# Tuning a nanobody against a very short patch repair endonuclease

A tyrosine on one of the target's helices offers a binder both an aromatic ring to lean against and a hydroxyl for hydrogen bonding. The target is the very short patch repair endonuclease of a Euryarchaeota archaeon, and the binder is a nanobody of 122 residues. All structures and outcomes here come from computational prediction, and none has been tested experimentally.

Target sequence: MKLYESPAFRYPDEYLCLVSVMVYRTPPASTPAVRKVMQGNKSKDTAPEIRVRAALREAGFPGYRLHWRIDDEEGRYVCRPDVSYPGRRLAIFVHGCFWHRCPKCDLPLPKSNQDYWKEKFNKNYVRDTTKKAELQRLGWRVLVIWECELPDTRSDELARSLGL

Starting nanobody: QVQLQESGGGLVQAGGSLRLSCAASGNIANALFVGWYRQAPGKERELVAGIDKNGILFYADSVKGRFTISRDNAKNTVYLQMNSLKPEDTAVYYCAVDRRPPGSKFESYFYWGQGTQVTVSS

Co-folded model of the target and the binder:
């Protein structure tokens, strides 16, 4: 729940983007929900991530790792998926719909500061897509769970969809 | 299954233009991403340009303003118009589609073409 708030929405992000001062010094938010997400100090342990972890435990698969570092064959950093099962080479990204630009929700950009948001989302998209492609080259399965999908997803359905 | 076939690569002088095409054999209407990657010798494969499910365009910083991605839904084809080419653009260009495998609700899986060589001479 980063979540993004509909009621449930808190935000896409937590994101707490690590390297960008822009995450911590965001433009004035056009809605309270957007501002709340951007002010969070958490880049991890968001409400959707917590829901996914709880669902995995409920389905009998508590052995996941959180933010486990994955390197390529030369030891170079690739990413830290939100949830993973490294022994299965299964990486799970839990995406907030606003920050990661969910294709189903297609949330509008904030009306203020649109150039900032367009550039920010372009860089996030390029980075996210590059990391997923690299993980797959390394033999990992990559799963993406959007926060908007969680209310309609049962724990057993989630486990089955992940191949657990 | 999606099968992808690139075409349009070749040798071109710096400052010139090329247009790459990627014909897909499977339905890509529900793809989360369609786009182009490139890989130069000794370098990692990098995203060049992409289109998401909603038609939003994404570009690497190194190609913004010079490259344009587009798609033709009737032909199930993705294009990359490459203008103002530089020797640094020399690479094998790969078409890619990120799409769910059959029977999976959450899996993201990249399908790749075999690549087309682009060589930009100075």
């Amino acid at each position: 729940m980063k979540l993004y708030e509909s009621p449930a929405f808190r935000y896409p992000d937590e994101y707490l983007c690590l390297v960008s001062v822009m995450v911590y010094r965001t433009p004035p938010a056009s809605t309270p929900a957007v501002r709340k997400v951007m002010q969070g100090n958490k880049s991890k342990d968001t409400a959707p991530e917590i829901r996914v972890r709880a669902a995995l435990r409920e389905a009998g698969f508590p052995g996941y790792r959180l933010h486990w570092r994955i390197d390529d064959e030369e030891g170079r950093y690739v990413c830290r998926p939100d949830v993973s099962y490294p022994g299965r080479r299964l990486a799970i990204f839990v995406h907030g719909c606003f920050w990661h630009r969910c294709p189903k929700c297609d949330l509008p950009l904030p009306k203020s500061n649109q150039d900032y948001w367009k550039e920010k989302f372009n860089k996030n998209y390029v980075r996210d897509t590059t990391k997923k492609a690299e993980l797959q080259r390394l033999g990992w399965r990559v799963l993406v769970i959007w926060e908007c999908e969680l209310p309609d997803t049962r724990s057993d359905e989630l486990a089955r969809s992940l191949g657990l | 299954q999606v099968q992808l076939q690139e075409s349009g690569g070749g040798l071109v002088q710096a400052g010139g233009s090329l247009r790459l095409s990627c014909a897909a054999s499977g339905n890509i209407a529900n793809a989360l991403f369609v786009g182009w990657y490139r890989q130069a010798p000794g370098k990692e494969r990098e995203l060049v340009a992409g289109i998401d499910k909603n038609g939003i365009l994404f570009y690497a910083d190194s190609v913004k303003g010079r490259f344009t991605i587009s798609r033709d839904n009737a032909k199930n084809t993705v294009y990359l118009q490459m203008n103002s080419l530089k020797p640094e653009d020399t690479a094998v260009y790969y078409c890619a589609v990120d799409r769910r495998p059959p029977g999976s609700k959450f899996e993201s899986y990249f399908y790749w073409g075999q690549g087309t060589q682009v060589t930009v001479s100075s």

Residues are numbered sequentially along each chain, without an antibody numbering scheme. The tyrosine is the target's Tyr125. In the starting model, the nanobody's CDR1, CDR2 and framework cover its helix, while CDR3 reaches across to the target strand containing Val142 and Val144. Each trial mutates the current lead, initially the starting nanobody, and is compared with it.

## Trial 1: S104N

S104N lengthens a small polar side chain in CDR3. The original Ser104 has no consistent contact with the target.

The mutant is predicted to bind more tightly and becomes the current lead. Asn104 rests against the target's Ser161 and hydrogen bonds to its backbone. The longer amide probably bridges a gap that serine cannot, putting an idle position to use.

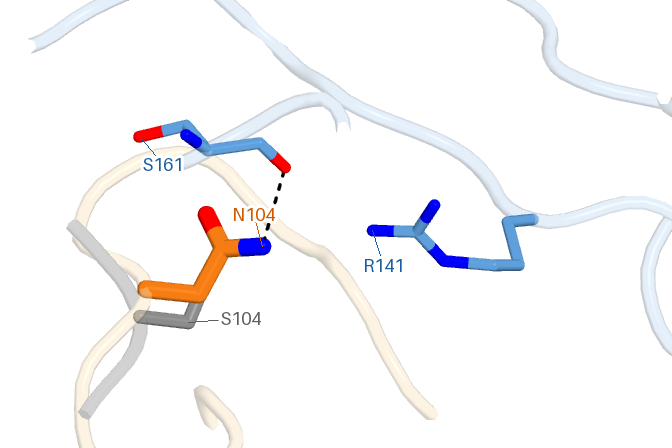
S104N near the target's Arg141 and Ser161, with the old side chain in gray, the new one in orange and target residues in blue. Here and below, any dashes link polar atoms that lie close in one sampled model; the text follows the consensus of the predictions, so the two can differ.

## Trial 2: K105P

K105P places proline in CDR3, where Lys105 lies along the target's Glu157 and forms a salt bridge with it.

Predicted binding is weaker, so lysine stays. Pro105 only grazes the target's Glu149 and Ser161, and the salt bridge is gone. The binder's Phe106 also loses its side-chain contact with Val144, and Tyr109 parts from Gln136. Losing the charge probably matters, and proline's rigid backbone may disturb the neighboring loop as well.

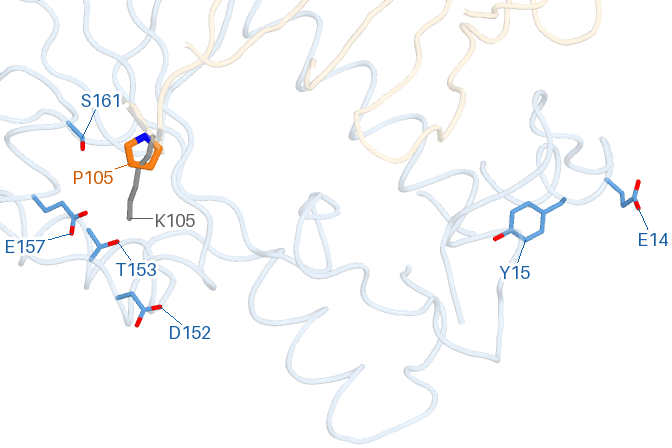
K105P with nearby target residues, including Asp152, Thr153, Glu157 and Ser161.

## Trial 3: F106L

F106L exchanges an aromatic ring in CDR3 for a smaller, branched side chain. Phe106 nestles among the target's Leu143, Val144, Ile145, Glu149, Thr153, Leu158 and Ser161, and its backbone hydrogen bonds to that of Val144.

The mutation is predicted to be severely damaging and is dropped. No reliable binding arrangement emerges, so there are no new contacts to inspect. A reasonable inference is that this largely hydrophobic pocket needs the size and flat shape of the ring, and that being nonpolar is not enough.

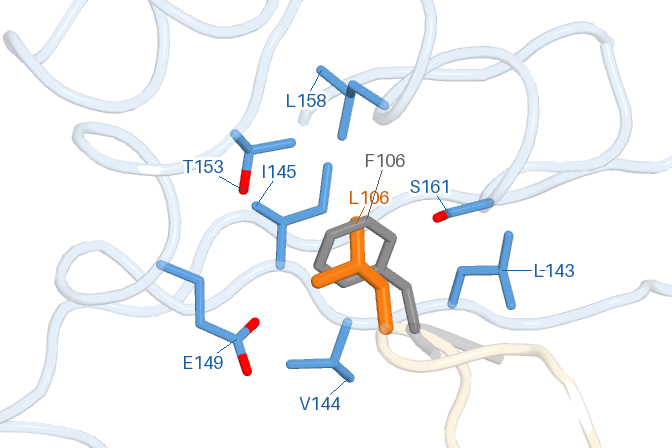
F106L and the surrounding target residues, including Leu143, Ile145, Thr153 and Leu158.

## Trial 4: F33W

F33W enlarges an aromatic residue in CDR1. Phe33 sits against Tyr125 and Thr129 on the target helix.

The modelled interaction gets weaker, and the current lead is kept. Trp33 touches the same residues, but the nanobody shifts, and framework Tyr37 loses its hydrogen bond to the target's Thr129 backbone and its contact with Ala133. The larger ring seems to change how the nanobody sits without finding a new partner in return.

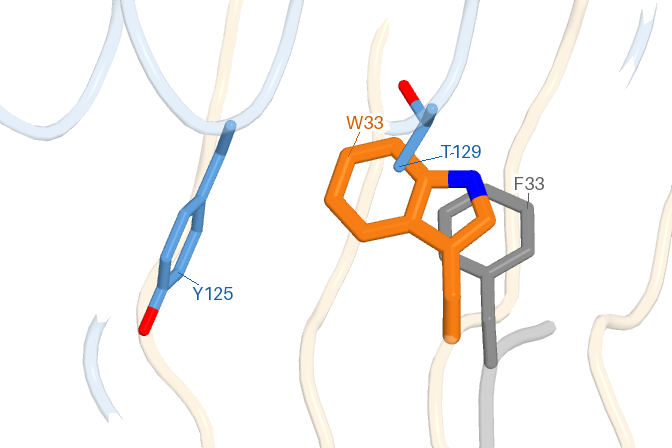
F33W beside the target's Tyr125 and Thr129.

## Trial 5: F58W

F58W makes the same exchange in CDR2, where Phe58 covers the target's Asn122 and Tyr125.

This variant is predicted to bind worse and is set aside. Trp58 keeps Asn122 but loses Tyr125, and the nanobody moves. Although the backbone of its Leu32 gains a hydrogen bond to Tyr125, its Tyr37 lets go of Thr129 and Ala133, and its Asn54 no longer nestles against Pro103. Tryptophan probably fits this stretch of helix less well than phenylalanine does.

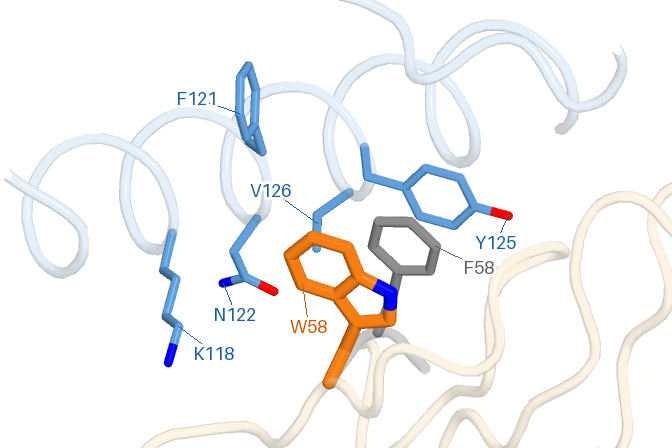
F58W among the target's Lys118, Phe121, Asn122, Tyr125 and Val126.

## Trial 6: F33N + K53S + S108T

F33N + K53S + S108T changes all three CDRs. Phe33 touches the target's Tyr125 and Thr129, while Lys53 has no stable partner in the current lead. Ser108 lies against the target's Val142, their backbones joined by hydrogen bonding.

Predicted binding is stronger, and all three mutations are carried forward. Asn33 both touches Tyr125 and hydrogen bonds to it, Ser53 brushes Pro103, and Thr108 preserves the Val142 contacts. The nanobody settles differently, with its Leu47 now against Tyr125 and its Tyr37 against Thr129.

A smaller polar partner may suit Tyr125, and threonine generally favors strand-like backbones, but no single mutation can be credited. Tyr37 gives up the same contacts as in trial 4, so that loss alone is a poor guide to the outcome.

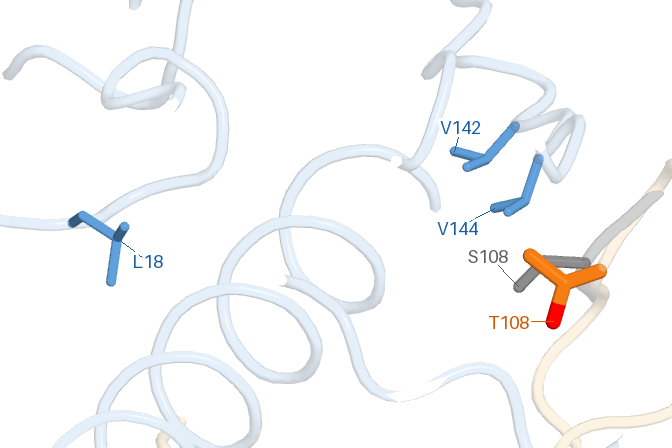
S108T near the target's Leu18, Val142 and Val144.

## Trial 7: N33T + L57P + Y59L

N33T + L57P + Y59L alters CDR1 and CDR2. Asn33 hydrogen bonds to the target's Tyr125, Leu57 skims Asn122, and Tyr59 bonds to Asn122 through its own backbone.

The combination is predicted to be tolerated, with no clear gain, so the current lead stands. Thr33 has no lasting target contact, while Pro57 and Leu59 behave like their predecessors. Framework Glu44 gains a salt bridge with the target's Arg76 but also nears the like-charged Asp72. Either the Asn33 hydrogen bond is dispensable or other changes offset its loss.

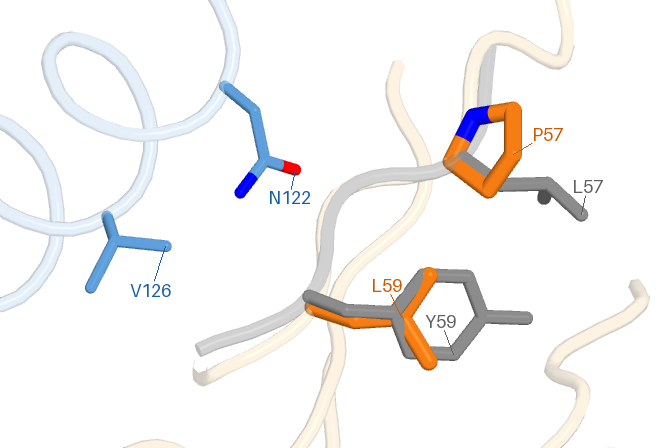
Y59L and L57P near the target's Asn122 and Val126.

## Trial 8: G50L + N54D + F58H

G50L + N54D + F58H reworks CDR2. Gly50 is only just in reach of the target's Tyr125, Asn54 hydrogen bonds to the Pro103 backbone, and Phe58 covers Asn122 and Tyr125.

The nanobody is predicted to bind more weakly, and none of the mutations is kept. Leu50 reaches Tyr125 and Thr129, and His58 adds a hydrogen bond to Asn122. Asp54 stays beside Pro103 but loses the hydrogen bond, as expected of a carboxylate with no hydrogen to donate.

The binder's Leu47 also loses Tyr125 and Thr130, and its Tyr37 loses Thr129. Leu50 may be crowding out these framework contacts, although the trial cannot separate the three mutations.

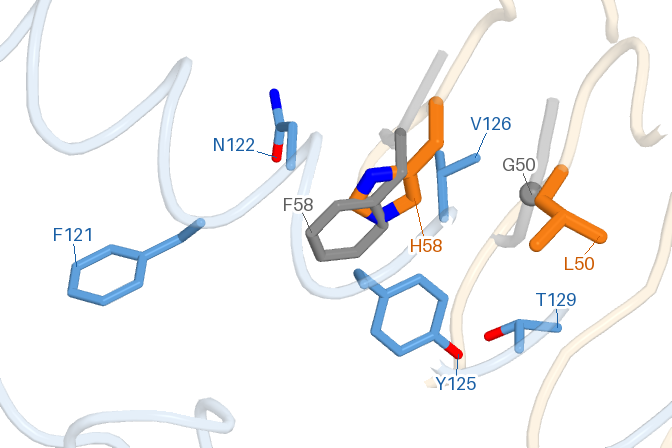
F58H and G50L beside the target's Phe121, Asn122, Tyr125, Val126 and Thr129.

## Trial 9: Y59M + R100K + F110Y

Y59M + R100K + F110Y touches CDR2 and CDR3. The Tyr59 backbone bonds to the target's Asn122, and Arg100 forms a salt bridge with Glu149. Phe110 spreads over Thr129, Lys132, Ala133 and Gln136, with a backbone hydrogen bond to the last.

Predicted binding is essentially unchanged, and the current lead remains. Met59 and Tyr110 reproduce the old contacts, whereas Lys100 loses the salt bridge. Position 110 appears to have room for a hydroxyl, and the Arg100 bridge may contribute little, unless its loss is masked by the other mutations.

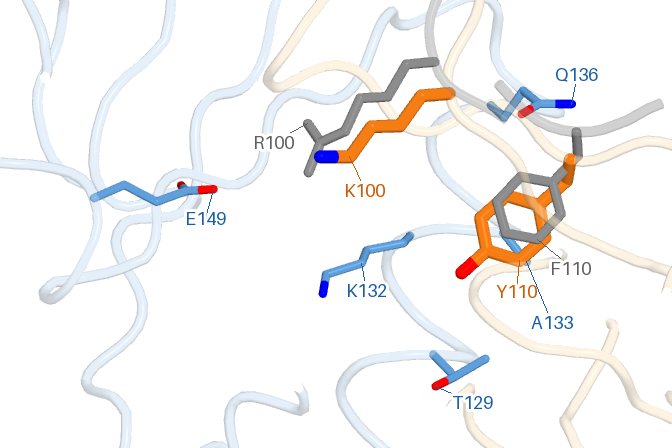
F110Y and R100K with the target's Thr129, Lys132, Ala133, Gln136 and Glu149.

## Trial 10: D98L

D98L replaces a negative charge in CDR3 with a hydrophobic side chain. Asp98 makes no persistent contact with the target.

The mutation is predicted to be advantageous and joins the current lead. Leu98 has no regular target partner either, so direct contacts do not explain the gain. Further along the loop, Thr108 adds a hydrogen bond to the target's Val142 backbone and moves its packing from Val142 to Val144. Leucine may act indirectly, by adjusting how CDR3 meets the strand.

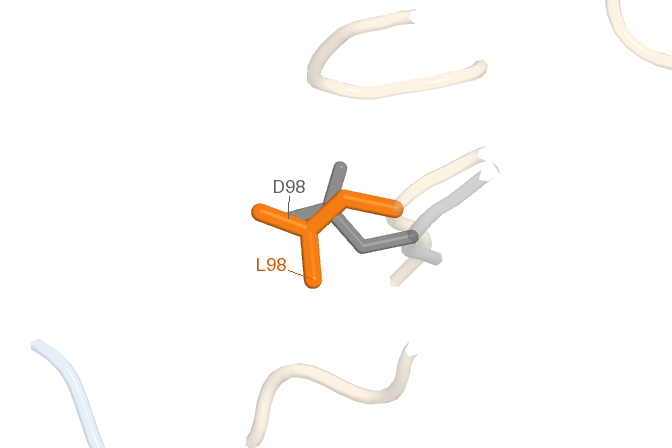
D98L, with no target residue close enough to be drawn.

## Trial 11: S53K + F106L + Y109Q

S53K + F106L + Y109Q changes CDR2 and CDR3. Ser53 lightly touches the target's Pro103, Phe106 fills the pocket around Leu143 and Ile145, and Tyr109 leans on Gln136.

The modelled interaction gets much weaker, and the variant is discarded. Lys53 reaches Pro103, while Gln109 scarcely meets Gln136. Leu106 retains Leu143, Ile145, Ser161 and the backbone bond to Val144, but no longer reaches Glu149, Thr153 or Leu158. Since F106L alone causes a large predicted loss in trial 3, an underfilled pocket is the likeliest main cause.

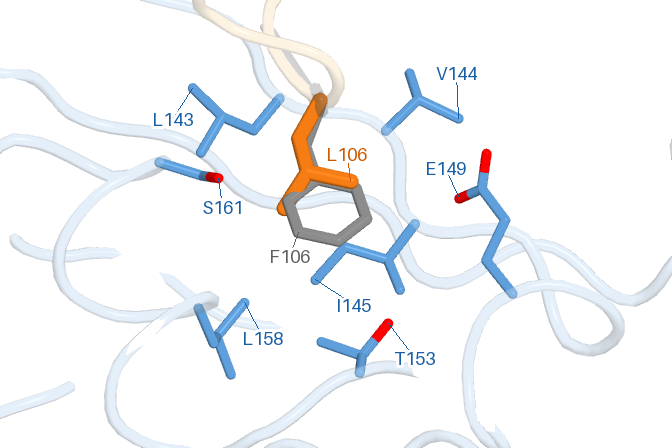
F106L among target residues including Leu143, Ile145, Glu149, Thr153 and Leu158.

## Trial 12: F110V

F110V shrinks the CDR3 residue that lies across the target's Thr129, Lys132, Ala133 and Gln136.

Predicted binding is far weaker, so phenylalanine is retained. Val110 touches the same residues, but the nanobody is repositioned: its Asn33 switches hydrogen bond partner from Tyr125 to Thr129, and its Leu47 loses Thr129. Valine probably covers too little of the helix to hold the original arrangement. Keeping the same neighbors does not guarantee the same fit.

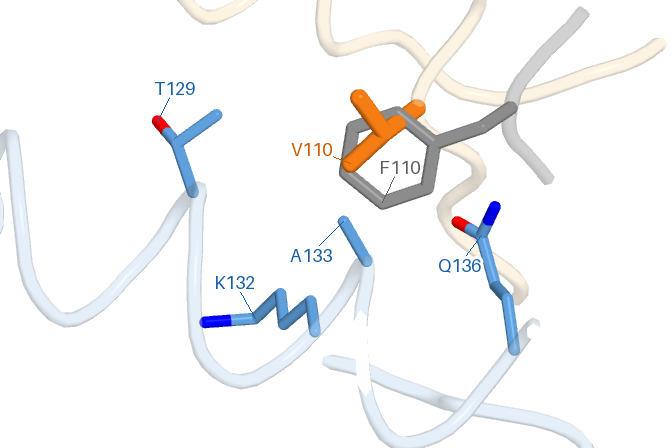
F110V against the target's Thr129, Lys132, Ala133 and Gln136.

## Trial 13: Y59L

Y59L is now tested alone. In CDR2, Tyr59 uses its backbone to hydrogen bond with the target's Asn122.

The mutant is predicted to bind about as well as the current lead and is not adopted. Leu59 keeps the bond, and framework Asp61 comes to rest against the target's Lys123. As in trials 7 and 9, the side chain seems to matter little, probably because the backbone makes the contact.

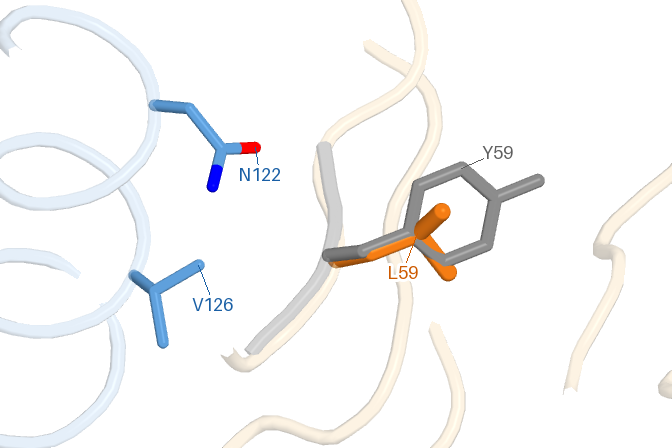
Y59L near the target's Asn122 and Val126.

## Trial 14: K105R

K105R swaps one positive residue for another in CDR3, where Lys105 pairs with the target's Glu157.

The modelled interaction holds steady, and lysine stays. Arg105 keeps the salt bridge and adds hydrogen bonds to the target's Thr153 and the Asp152 backbone, while the binder's Glu107 loses its packing against Arg141. Together with the proline result, this suggests that a flexible, positive residue suffices. The extra hydrogen bonds may merely replace bonds to water.

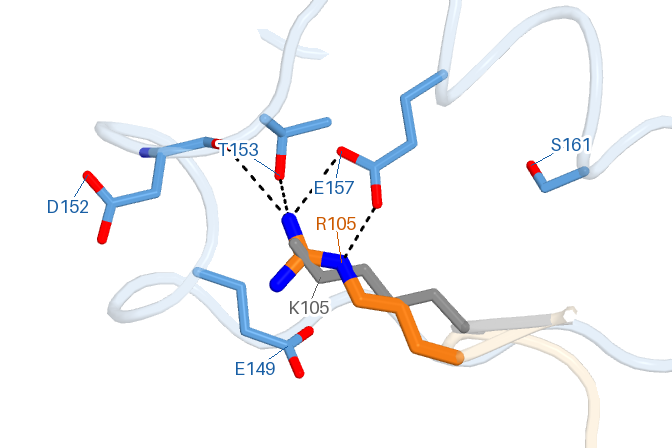
K105R with the target's Glu149, Asp152, Thr153, Glu157 and Ser161.

## Trial 15: D52R

D52R reverses a charge in CDR2, where Asp52 makes only glancing contact with the target's Tyr125.

The change is predicted to be tolerated without benefit, leaving the current lead in place. Arg52 lies against Tyr125 and hydrogen bonds to the target's Arg101 backbone, but the binder's Asn54 loses its bond to Pro103. The gains and the loss may roughly cancel.

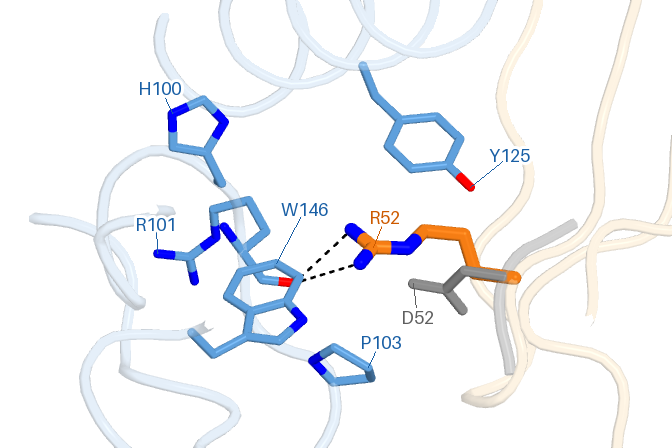
D52R among the target's His100, Arg101, Pro103, Tyr125 and Trp146.

## The final design

The best design overall comes from trial 10 and carries F33N + K53S + D98L + S104N + S108T. It is predicted to bind much more tightly than the starting nanobody, and its interface is modelled with confidence.

Final nanobody: QVQLQESGGGLVQAGGSLRLSCAASGNIANALNVGWYRQAPGKERELVAGIDSNGILFYADSVKGRFTISRDNAKNTVYLQMNSLKPEDTAVYYCAVLRRPPGNKFETYFYWGQGTQVTVSS

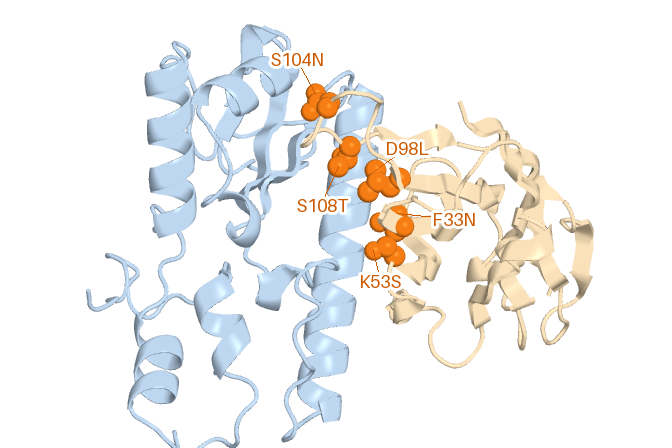
The final complex, with the target in pale blue, the binder in pale orange and side chains that differ from the start as orange spheres.

## What this target wants from a binder

The predictions favor two aromatic anchors in CDR3. Phe106 fills the target pocket lined by Leu143, Ile145 and Leu158, while Phe110 covers the helix from Thr129 to Gln136, where tyrosine also appears acceptable. Smaller aliphatic replacements bring the largest predicted losses.

Around these anchors, the models favor asparagine at binder position 104 to reach the target's Ser161, lysine or arginine at 105 to meet Glu157, and backbone pairing between Thr108 and the target's Val142. Leucine is preferred to aspartate at 98, apparently for an indirect reason.

Near the target's Tyr125, the favored arrangement keeps Phe58 and framework Leu47 against the ring, with a small residue at 33, though the support for Asn33 comes only from a combined change. Binder position 59 accepts several side chains. The predictions argue against tryptophan at 33 or 58, proline at 105, and the combination G50L + N54D + F58H. Added contacts deserve caution wherever they displace existing ones.